# Shaping an antibody against a Bacteroidales sorting-domain protein

The target is a secretion system C-terminal sorting domain-containing protein from a Bacteroidales bacterium, possibly just one domain of it.

Target sequence: MKKLKSGSSTSKGSTNSKSDAEETNSNSATLEQNTPNPFTQKTEIRFFIPEAFSHAMIYIYNMRGMQIKSISIPEKGYGTITINGSDLQAGMYLYTLIVDGKEVDTKRMILTQ

The binder is an antibody Fv, with its heavy and light chains each numbered sequentially.

Starting design: VH: DVQLQESGPSLVKPSQTLSLTCSVTGDSIFFGFRSWIRKFPGNRLEYMGYVFTIGFKEYNPSLKSRISITRDTSKNQYYLDLNSVTTEDTATYYCANFIADYWGQGTLVTVSA VL: DIVLTQSPATLSVTPGNSVSLSCRASQSVDKFLHWYQQKSHESPRLLIKYASERDSGIPSRFRGRGRGTRFRLSINSVETEDFGMYFCQQNLDSTATFGGGTKLEIK

Predicted complex (target, then binder):
Amino acid sequence: MKKLKSGSSTSKGSTNSKSDAEETNSNSATLEQNTPNPFTQKTEIRFFIPEAFSHAMIYIYNMRGMQIKSISIPEKGYGTITINGSDLQAGMYLYTLIVDGKEVDTKRMILTQ
Amino acid sequence: DVQLQESGPSLVKPSQTLSLTCSVTGDSIFFGFRSWIRKFPGNRLEYMGYVFTIGFKEYNPSLKSRISITRDTSKNQYYLDLNSVTTEDTATYYCANFIADYWGQGTLVTVSA
Amino acid sequence: DIVLTQSPATLSVTPGNSVSLSCRASQSVDKFLHWYQQKSHESPRLLIKYASERDSGIPSRFRGRGRGTRFRLSINSVETEDFGMYFCQQNLDSTATFGGGTKLEIK
């Protein structure tokens, strides 16, 4: 089992050196809530991986804290992965985006029958 | 057998930090959700938050600015720090697993001038 | 926040009779609703997880049901050891809200 260091470092400040209203933070990775949630058959997890990072993974944990899936994300930019409900038992899970060894964000997802 | 035991002061003055320790035997705190729950006078329960397997933490939003839950896996202990307490923080504090099939015995903390 | 409303606040029953306790959520929590018992001078004890699954060692007279916003805990043929407080809890979100509780007392 691979141990991961805890660390959430999301920047919520806006960058003001440019006249931007919704500046895309290309230096920050993001993780979105899966859609649909709850899901029965499939759900999509959307994310953004900045070009500056070399390695990104999504890990899925059950509610006992055990890692049950790992998904490599080879491409930069906006991306989507699909989770098939048939691969999991119904229940609640956490999914975590790890970029270059650091946790970016963690969300809950709920699989119903 | 898994056992959880709370320890810490029973009396804290307003504006101070309430600090409690949960000592765990029979299970490793490295995995799973390690949480704190409190019971107010009048039998109202409030979930406070947890620390999770990779060190990820999630707190009740009502406490987010004042709460810290940390752990020391080498001692198999995890901790609650609640800053800037008031008399409204008087409660019995429990450590527990999330989906709490194991609870500590509880420790009454009184916040009084 | 997801609010859980338990009713009745107090329920008086003669041992041997059956009761049903209600928990209503302000928005759907699907099946992520759990029931706890707390007797005087004891820590809470998990009875039912995920709306209907009895925890290990819980007597079969305890039955949970429901999904979404309406949940019930039934106790068939109440025994003297069953008196105490009963709480529901949702864990759909990080507030992990508890209901206000139902006191089960001897009639």

The target's site combines strand residues, including Y61, M92, L94, T96, E103, T106, R108 and I110, with loops at N62–G65, A90 and T112. Every structure and binding change here is computed, with nothing measured in a lab.

## Heavy F30T and F52Y

Q: Heavy F30 has no lasting contact, while heavy F52 rests against target Y61, G65 and L94. What do threonine and tyrosine, respectively, do here?

A: The modelled interaction gets weaker, and the mutant cannot be placed reliably. Tyrosine's hydroxyl may be awkward to bury, but either swap could be responsible.

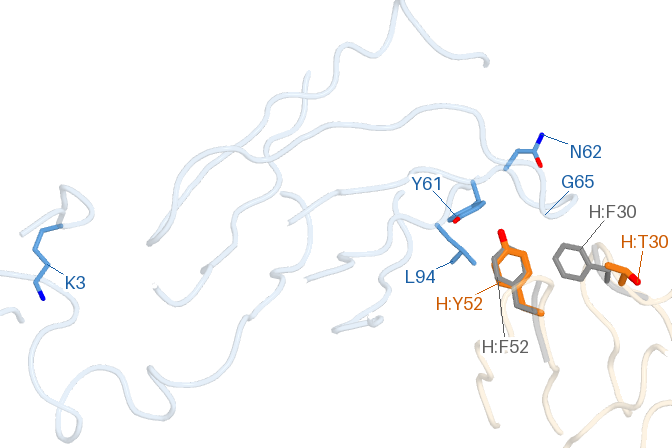
Heavy F52Y and F30T with target K3, Y61, G65 and L94; old side chains are gray, new ones orange and target residues blue. Each close-up shows one of several predicted models, with close polar atoms joined by dashes; the description keeps to bonds found in a majority of the models.

## Heavy F31Y and F52I

Q: Heavy F31 grazes target R64 and G65. What if it becomes tyrosine while heavy F52, against Y61, G65 and L94, becomes isoleucine?

A: The pair is predicted to diminish binding, and no dependable pose emerges. Isoleucine may be a poor substitute for a flat ring, though the two effects cannot be separated.

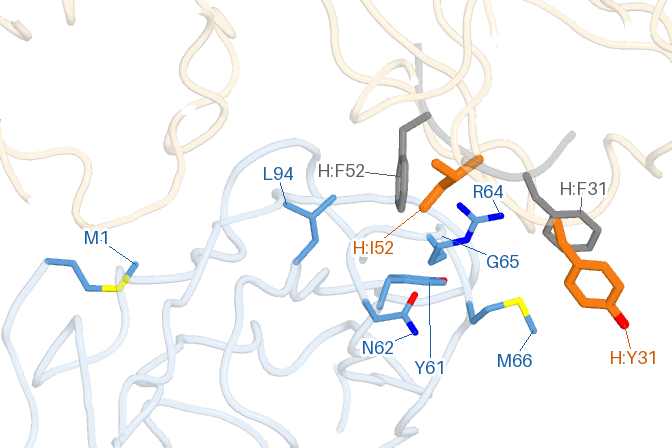
Heavy F52I and F31Y with target Y61, R64, G65 and L94.

## Light D93G

Q: Light D93, in CDR-L3, only brushes target R108. What happens without its side chain?

A: The predicted effect is neutral. Glycine hydrogen-bonds to R108 through its backbone, perhaps offsetting the lost negative charge. The starting design remains the current lead.

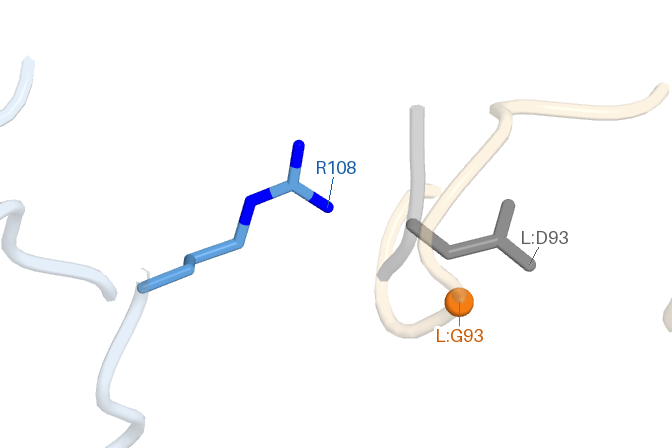
Light D93G with target R108.

## Heavy F30T

Q: Heavy F30 holds nothing on the target consistently. What does threonine do on its own?

A: Predicted binding holds level. Threonine finds no regular partner either, which points to heavy F52Y as the likely problem in the first mutant.

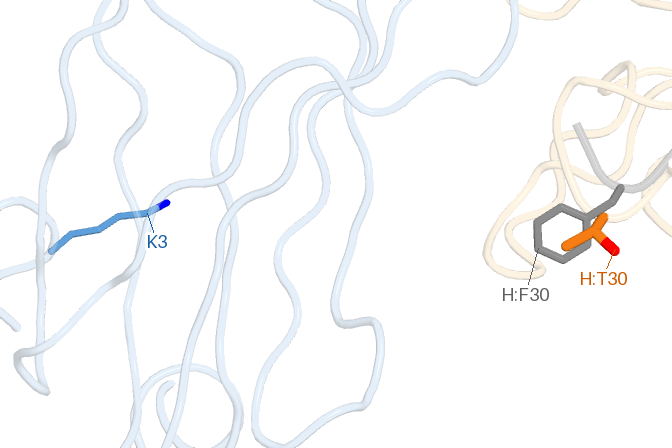
Heavy F30T with target K3.

## Heavy F98G

Q: Heavy F98, in CDR-H3, leans on target M63. How does glycine compare?

A: The modelled interaction is about as strong. The M63 contact disappears and the antibody repositions, so the ring seems dispensable in this design.

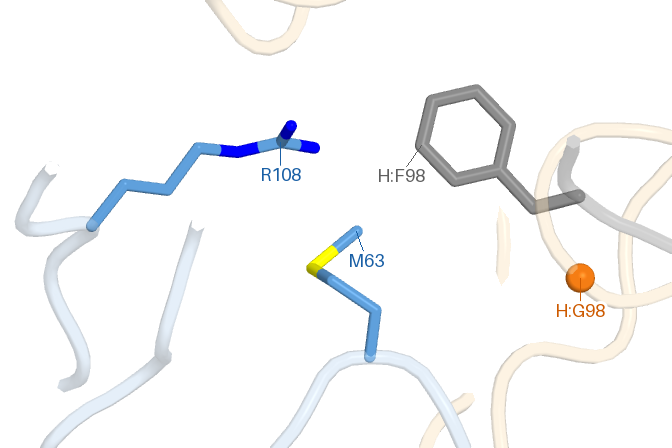
Heavy F98G with target M63 and R108.

## Heavy G32Y

Q: Heavy G32 shares a backbone-to-backbone hydrogen bond with target R64. What does a tyrosine bring?

A: The predicted effect is negative, and the placement becomes uncertain. Glycine probably allows a close approach or backbone shape that a bulky residue cannot match.

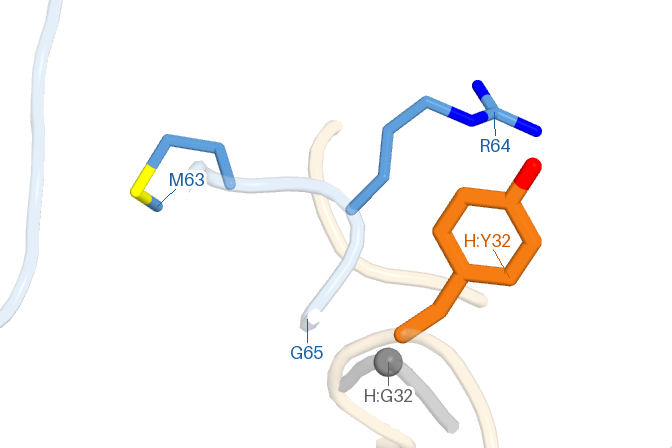
Heavy G32Y, laid onto the earlier design's pose, with target M63, R64 and G65.

## Heavy I54L and light D30T

Q: Heavy I54 lies against target Y61 and T96, and light D30 skims T112. How do leucine and threonine, respectively, fare?

A: Together they are predicted to diminish binding. With no trustworthy pose, neither the altered branching nor the lost charge can be singled out.

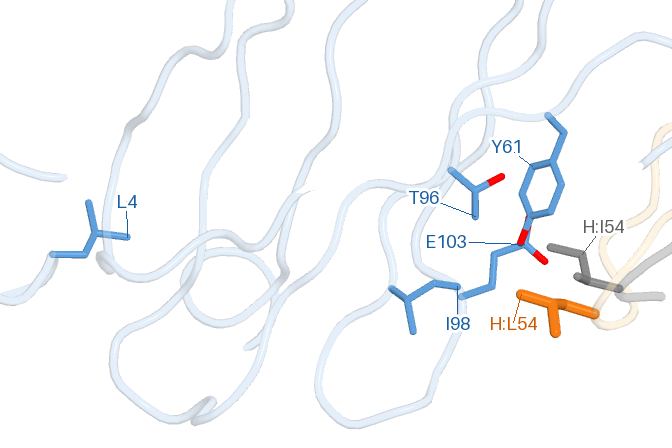
Heavy I54L with target Y61, T96 and E103.

## Heavy F98V

Q: What if heavy F98, beside target M63, shrinks to valine?

A: Predicted binding is essentially unchanged. Valine still reaches M63, so a small hydrophobic group appears sufficient for that contact.

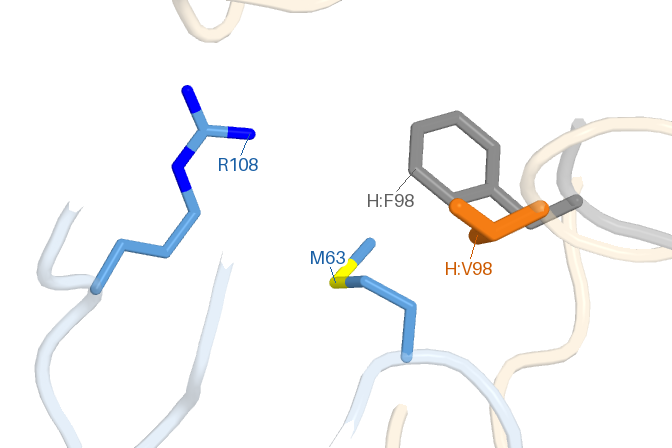
Heavy F98V with target M63 and R108.

## Heavy I54V

Q: Heavy I54 meets target Y61 and T96. What does trimming it to valine do?

A: The predicted effect is negligible. Valine keeps Y61 and loses T96, suggesting that the T96 contact adds little. The current lead is still the starting design.

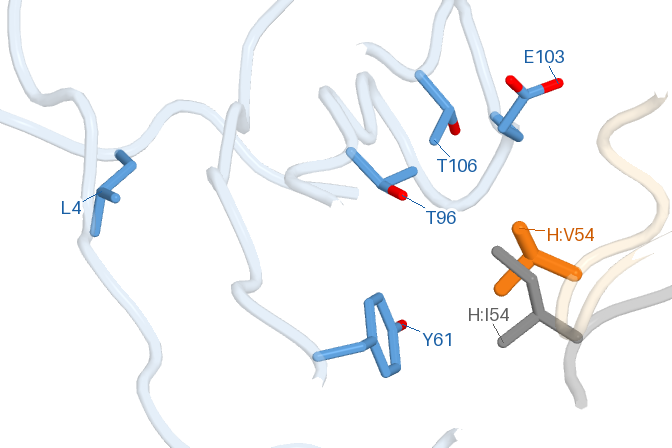
Heavy I54V with target Y61 and T96.

## Heavy F33V

Q: Heavy F33, in CDR-H1, presses against target M63 and L94. How does valine compare?

A: The modelled interaction gets stronger, and this mutant becomes the current lead. Valine only grazes M63, but heavy F52 now reaches M63, heavy F56 reaches L94, and light F32 reaches T112. Removing the bulky ring may let these other aromatics settle closer.

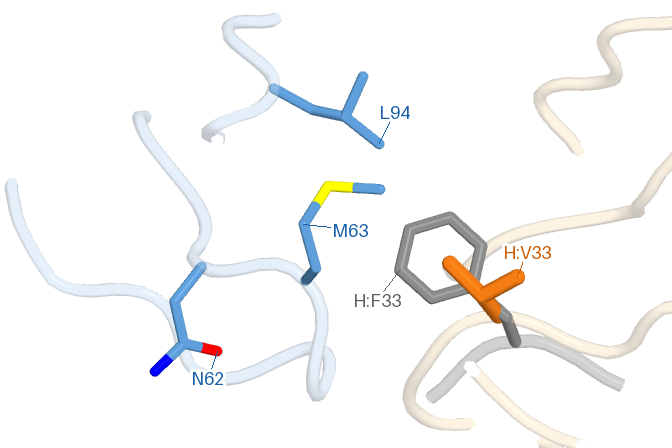
Heavy F33V with target N62, M63 and L94.

## Heavy T53N

Q: In the current lead, heavy T53 makes only glancing contact with target G65. What does asparagine change?

A: Predicted binding stays about the same, and the swap is not kept. Asparagine hydrogen-bonds to the G65 backbone while heavy F52 loses M63, so gain and loss may cancel.

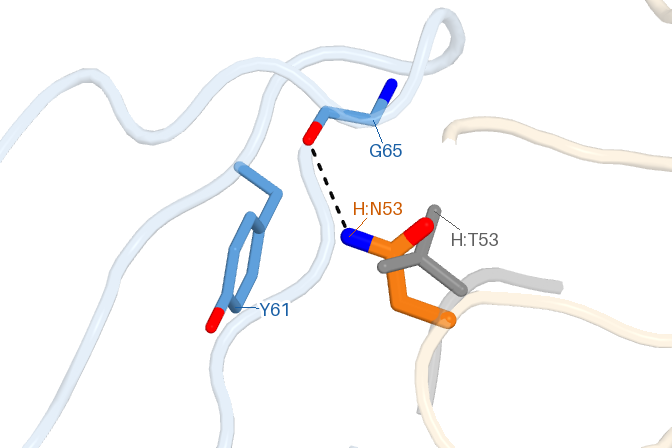
Heavy T53N with target Y61 and G65.

## Heavy F31R and light N91I

Q: Heavy F31 brushes target R64 and G65. Light N91 touches M92 and hydrogen-bonds to R108 through its backbone. What follows from arginine and isoleucine, respectively?

A: The pair is predicted to boost binding, and both swaps join the current lead. Heavy R31 just skims R64, while light I91 keeps M92 without the hydrogen bond. As the antibody resettles, heavy V33 closes on M63, heavy I54 meets E103, and heavy F52 loses M63. Isoleucine plausibly suits the greasy methionine, but neither swap is tested alone.

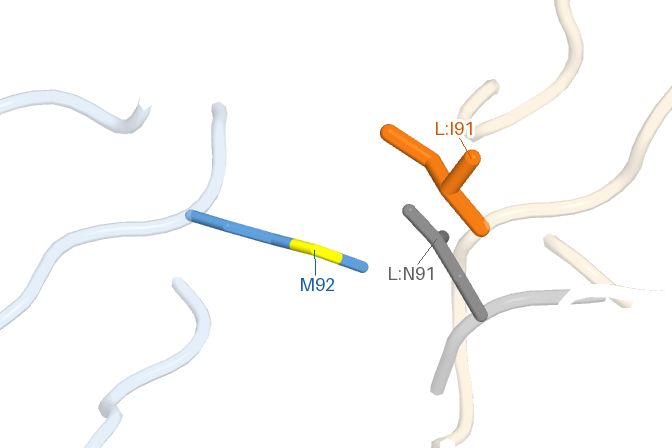
Light N91I with target M92.

## Heavy R31E and light F32T

Q: Heavy R31 grazes target R64, and light F32 covers G91, M92, I110 and T112. What about glutamate and threonine, respectively?

A: The predicted effect is negative. Heavy E31 still only grazes R64, and light T32 retains just I110. In the altered pose, heavy D101 loses its salt bridge to R64, heavy I54 moves from E103 to Y61, and light D30 trades T112 for P38. Losing the broad ring is a plausible cause, though the charge reversal may contribute.

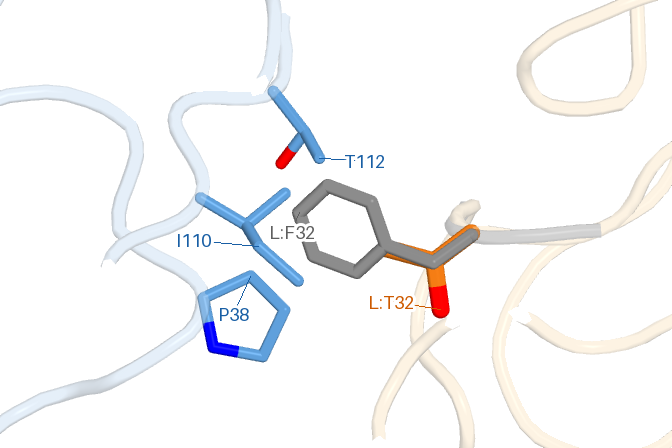
Light F32T with target P38, I110 and T112, the old binder laid onto the new pose.

## Heavy F52L

Q: Heavy F52 now spans target Y61, G65, L94 and T106. What happens with leucine?

A: The modelled interaction gets weaker. Leucine holds only L94, and as the binder moves, light F32 loses T112 and heavy I54 trades E103 for Y61. Alongside the tyrosine and isoleucine mutants, this suggests a patch that favors a flat, wholly nonpolar ring.

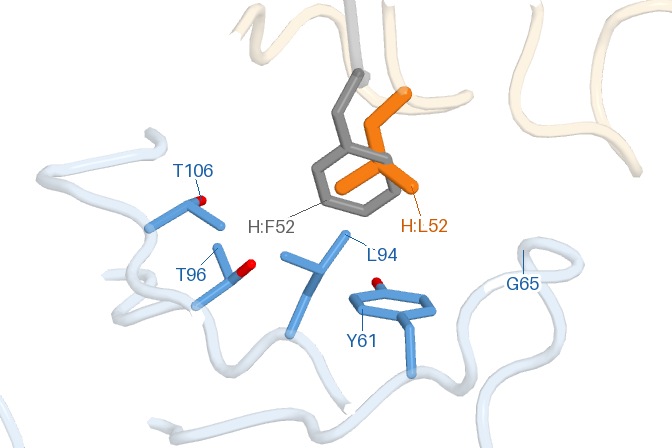
Heavy F52L with target Y61, G65, L94 and T106.

## Heavy V33H

Q: Heavy V33 sits against target M63. How does histidine do there?

A: It is predicted to diminish binding sharply, leaving no credible pose. A polar ring probably adds both crowding and a burial cost beside the methionine.

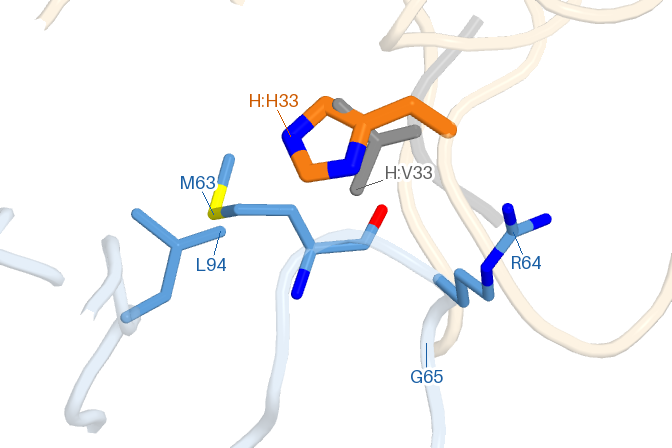
Heavy V33H with target M63, R64, G65 and L94.

## Heavy F56L and light K31R

Q: Heavy F56 contacts target L94 and T106, while light K31 brushes A90. What do leucine and arginine, respectively, offer?

A: The predicted effect is neutral, so neither is kept. The pose adjusts, with leucine preserving both contacts and arginine lying against A90 and hydrogen-bonding to its backbone. Heavy position 56 may not need a ring, although one swap could mask the other.

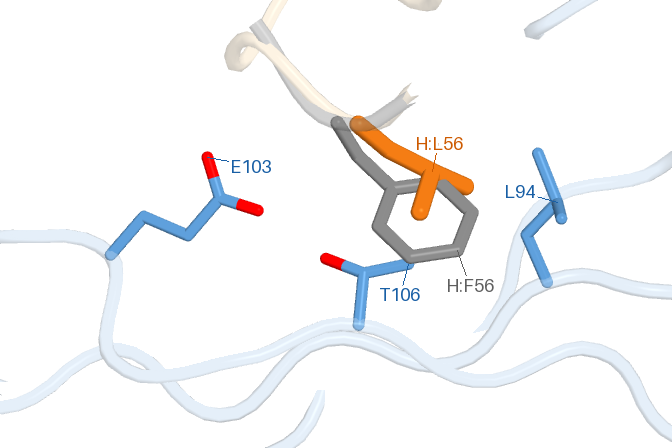
Heavy F56L with target L94, E103 and T106, the old binder laid onto the new pose.

## Heavy F98L

Q: Heavy F98 still rests on target M63. What does leucine do in its place?

A: The modelled interaction gets much weaker, and the antibody cannot be positioned with confidence. The contacts do not explain this. Glycine and valine are tolerated, but in the starting design, so the intervening swaps may matter.

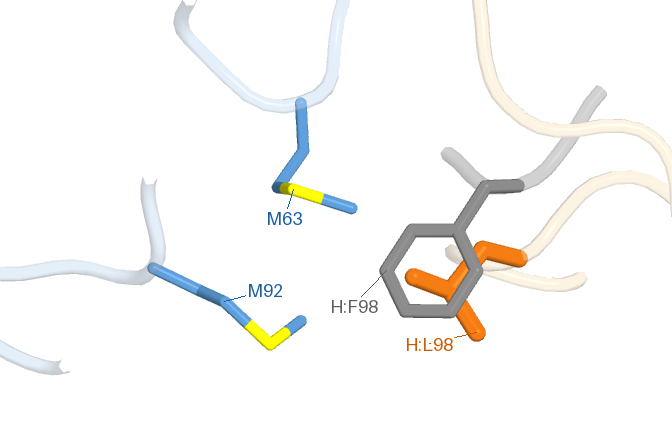
Heavy F98L with target M63 and M92.

## Heavy I54K

Q: Heavy I54 now lies against target E103. What happens with lysine?

A: The swap is predicted to boost binding, and it joins the current lead. Lysine makes only faint contact with E103 and shows no salt bridge. Longer-range attraction to the acid may help, but that is an inference.

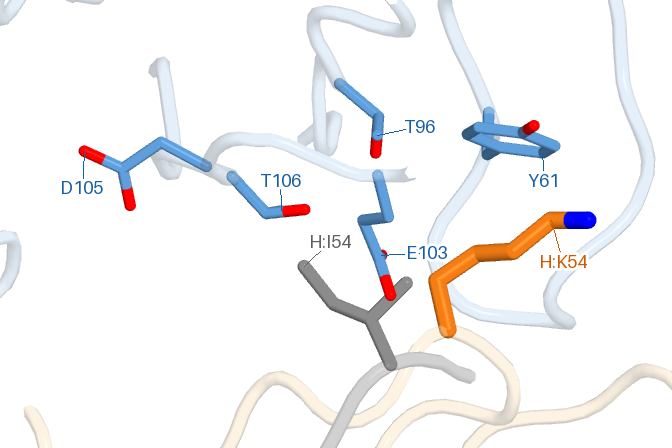
Heavy I54K with target Y61, T96, E103 and D105.

## The final design

The best design overall carries heavy F31R, F33V and I54K, plus light N91I. Its predicted binding is far stronger than the starting design's, and its modelled interface is moderately confident.

Final design: VH: DVQLQESGPSLVKPSQTLSLTCSVTGDSIFRGVRSWIRKFPGNRLEYMGYVFTKGFKEYNPSLKSRISITRDTSKNQYYLDLNSVTTEDTATYYCANFIADYWGQGTLVTVSA VL: DIVLTQSPATLSVTPGNSVSLSCRASQSVDKFLHWYQQKSHESPRLLIKYASERDSGIPSRFRGRGRGTRFRLSINSVETEDFGMYFCQQILDSTATFGGGTKLEIK

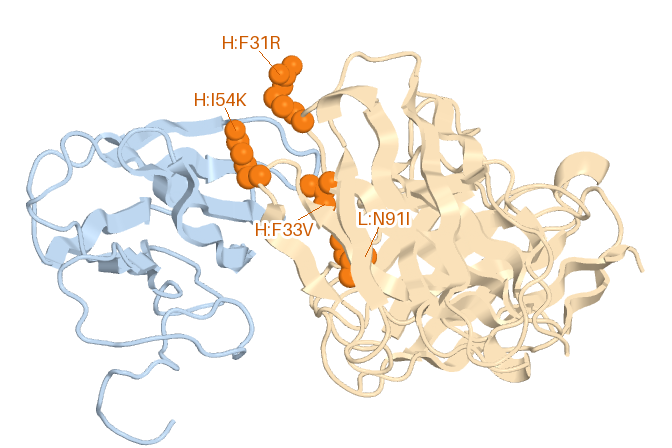
The final complex, with the target pale blue, the binder pale orange and side chains that differ from the start as orange spheres.

## What this target wants

The predictions favor hydrophobic cover across the strands. Phenylalanine at heavy 52 meets target Y61 and L94, and nonpolar heavy 56 covers L94 and T106. Light F32 spreads over G91, M92, I110 and T112, supported by light I91 on M92 and light L92 on I110.

Around target M63, they favor a compact valine at heavy 33, accompanied by heavy F98 and I99, with glycine kept at heavy 32. Charges complete the modelled interface: heavy E58 pairs with target R108, heavy D101 pairs with R64, and lysine is favored at heavy 54 near E103. Light K49 remains close to the like-charged R64, an untested possible liability.

The predictions argue against replacing heavy F52, and against tyrosine at heavy 32, histidine at heavy 33 or leucine at heavy 98. Shrinking light F32 also looks risky, though that evidence comes from a paired swap. An added hydrogen bond does not by itself guarantee stronger predicted binding here.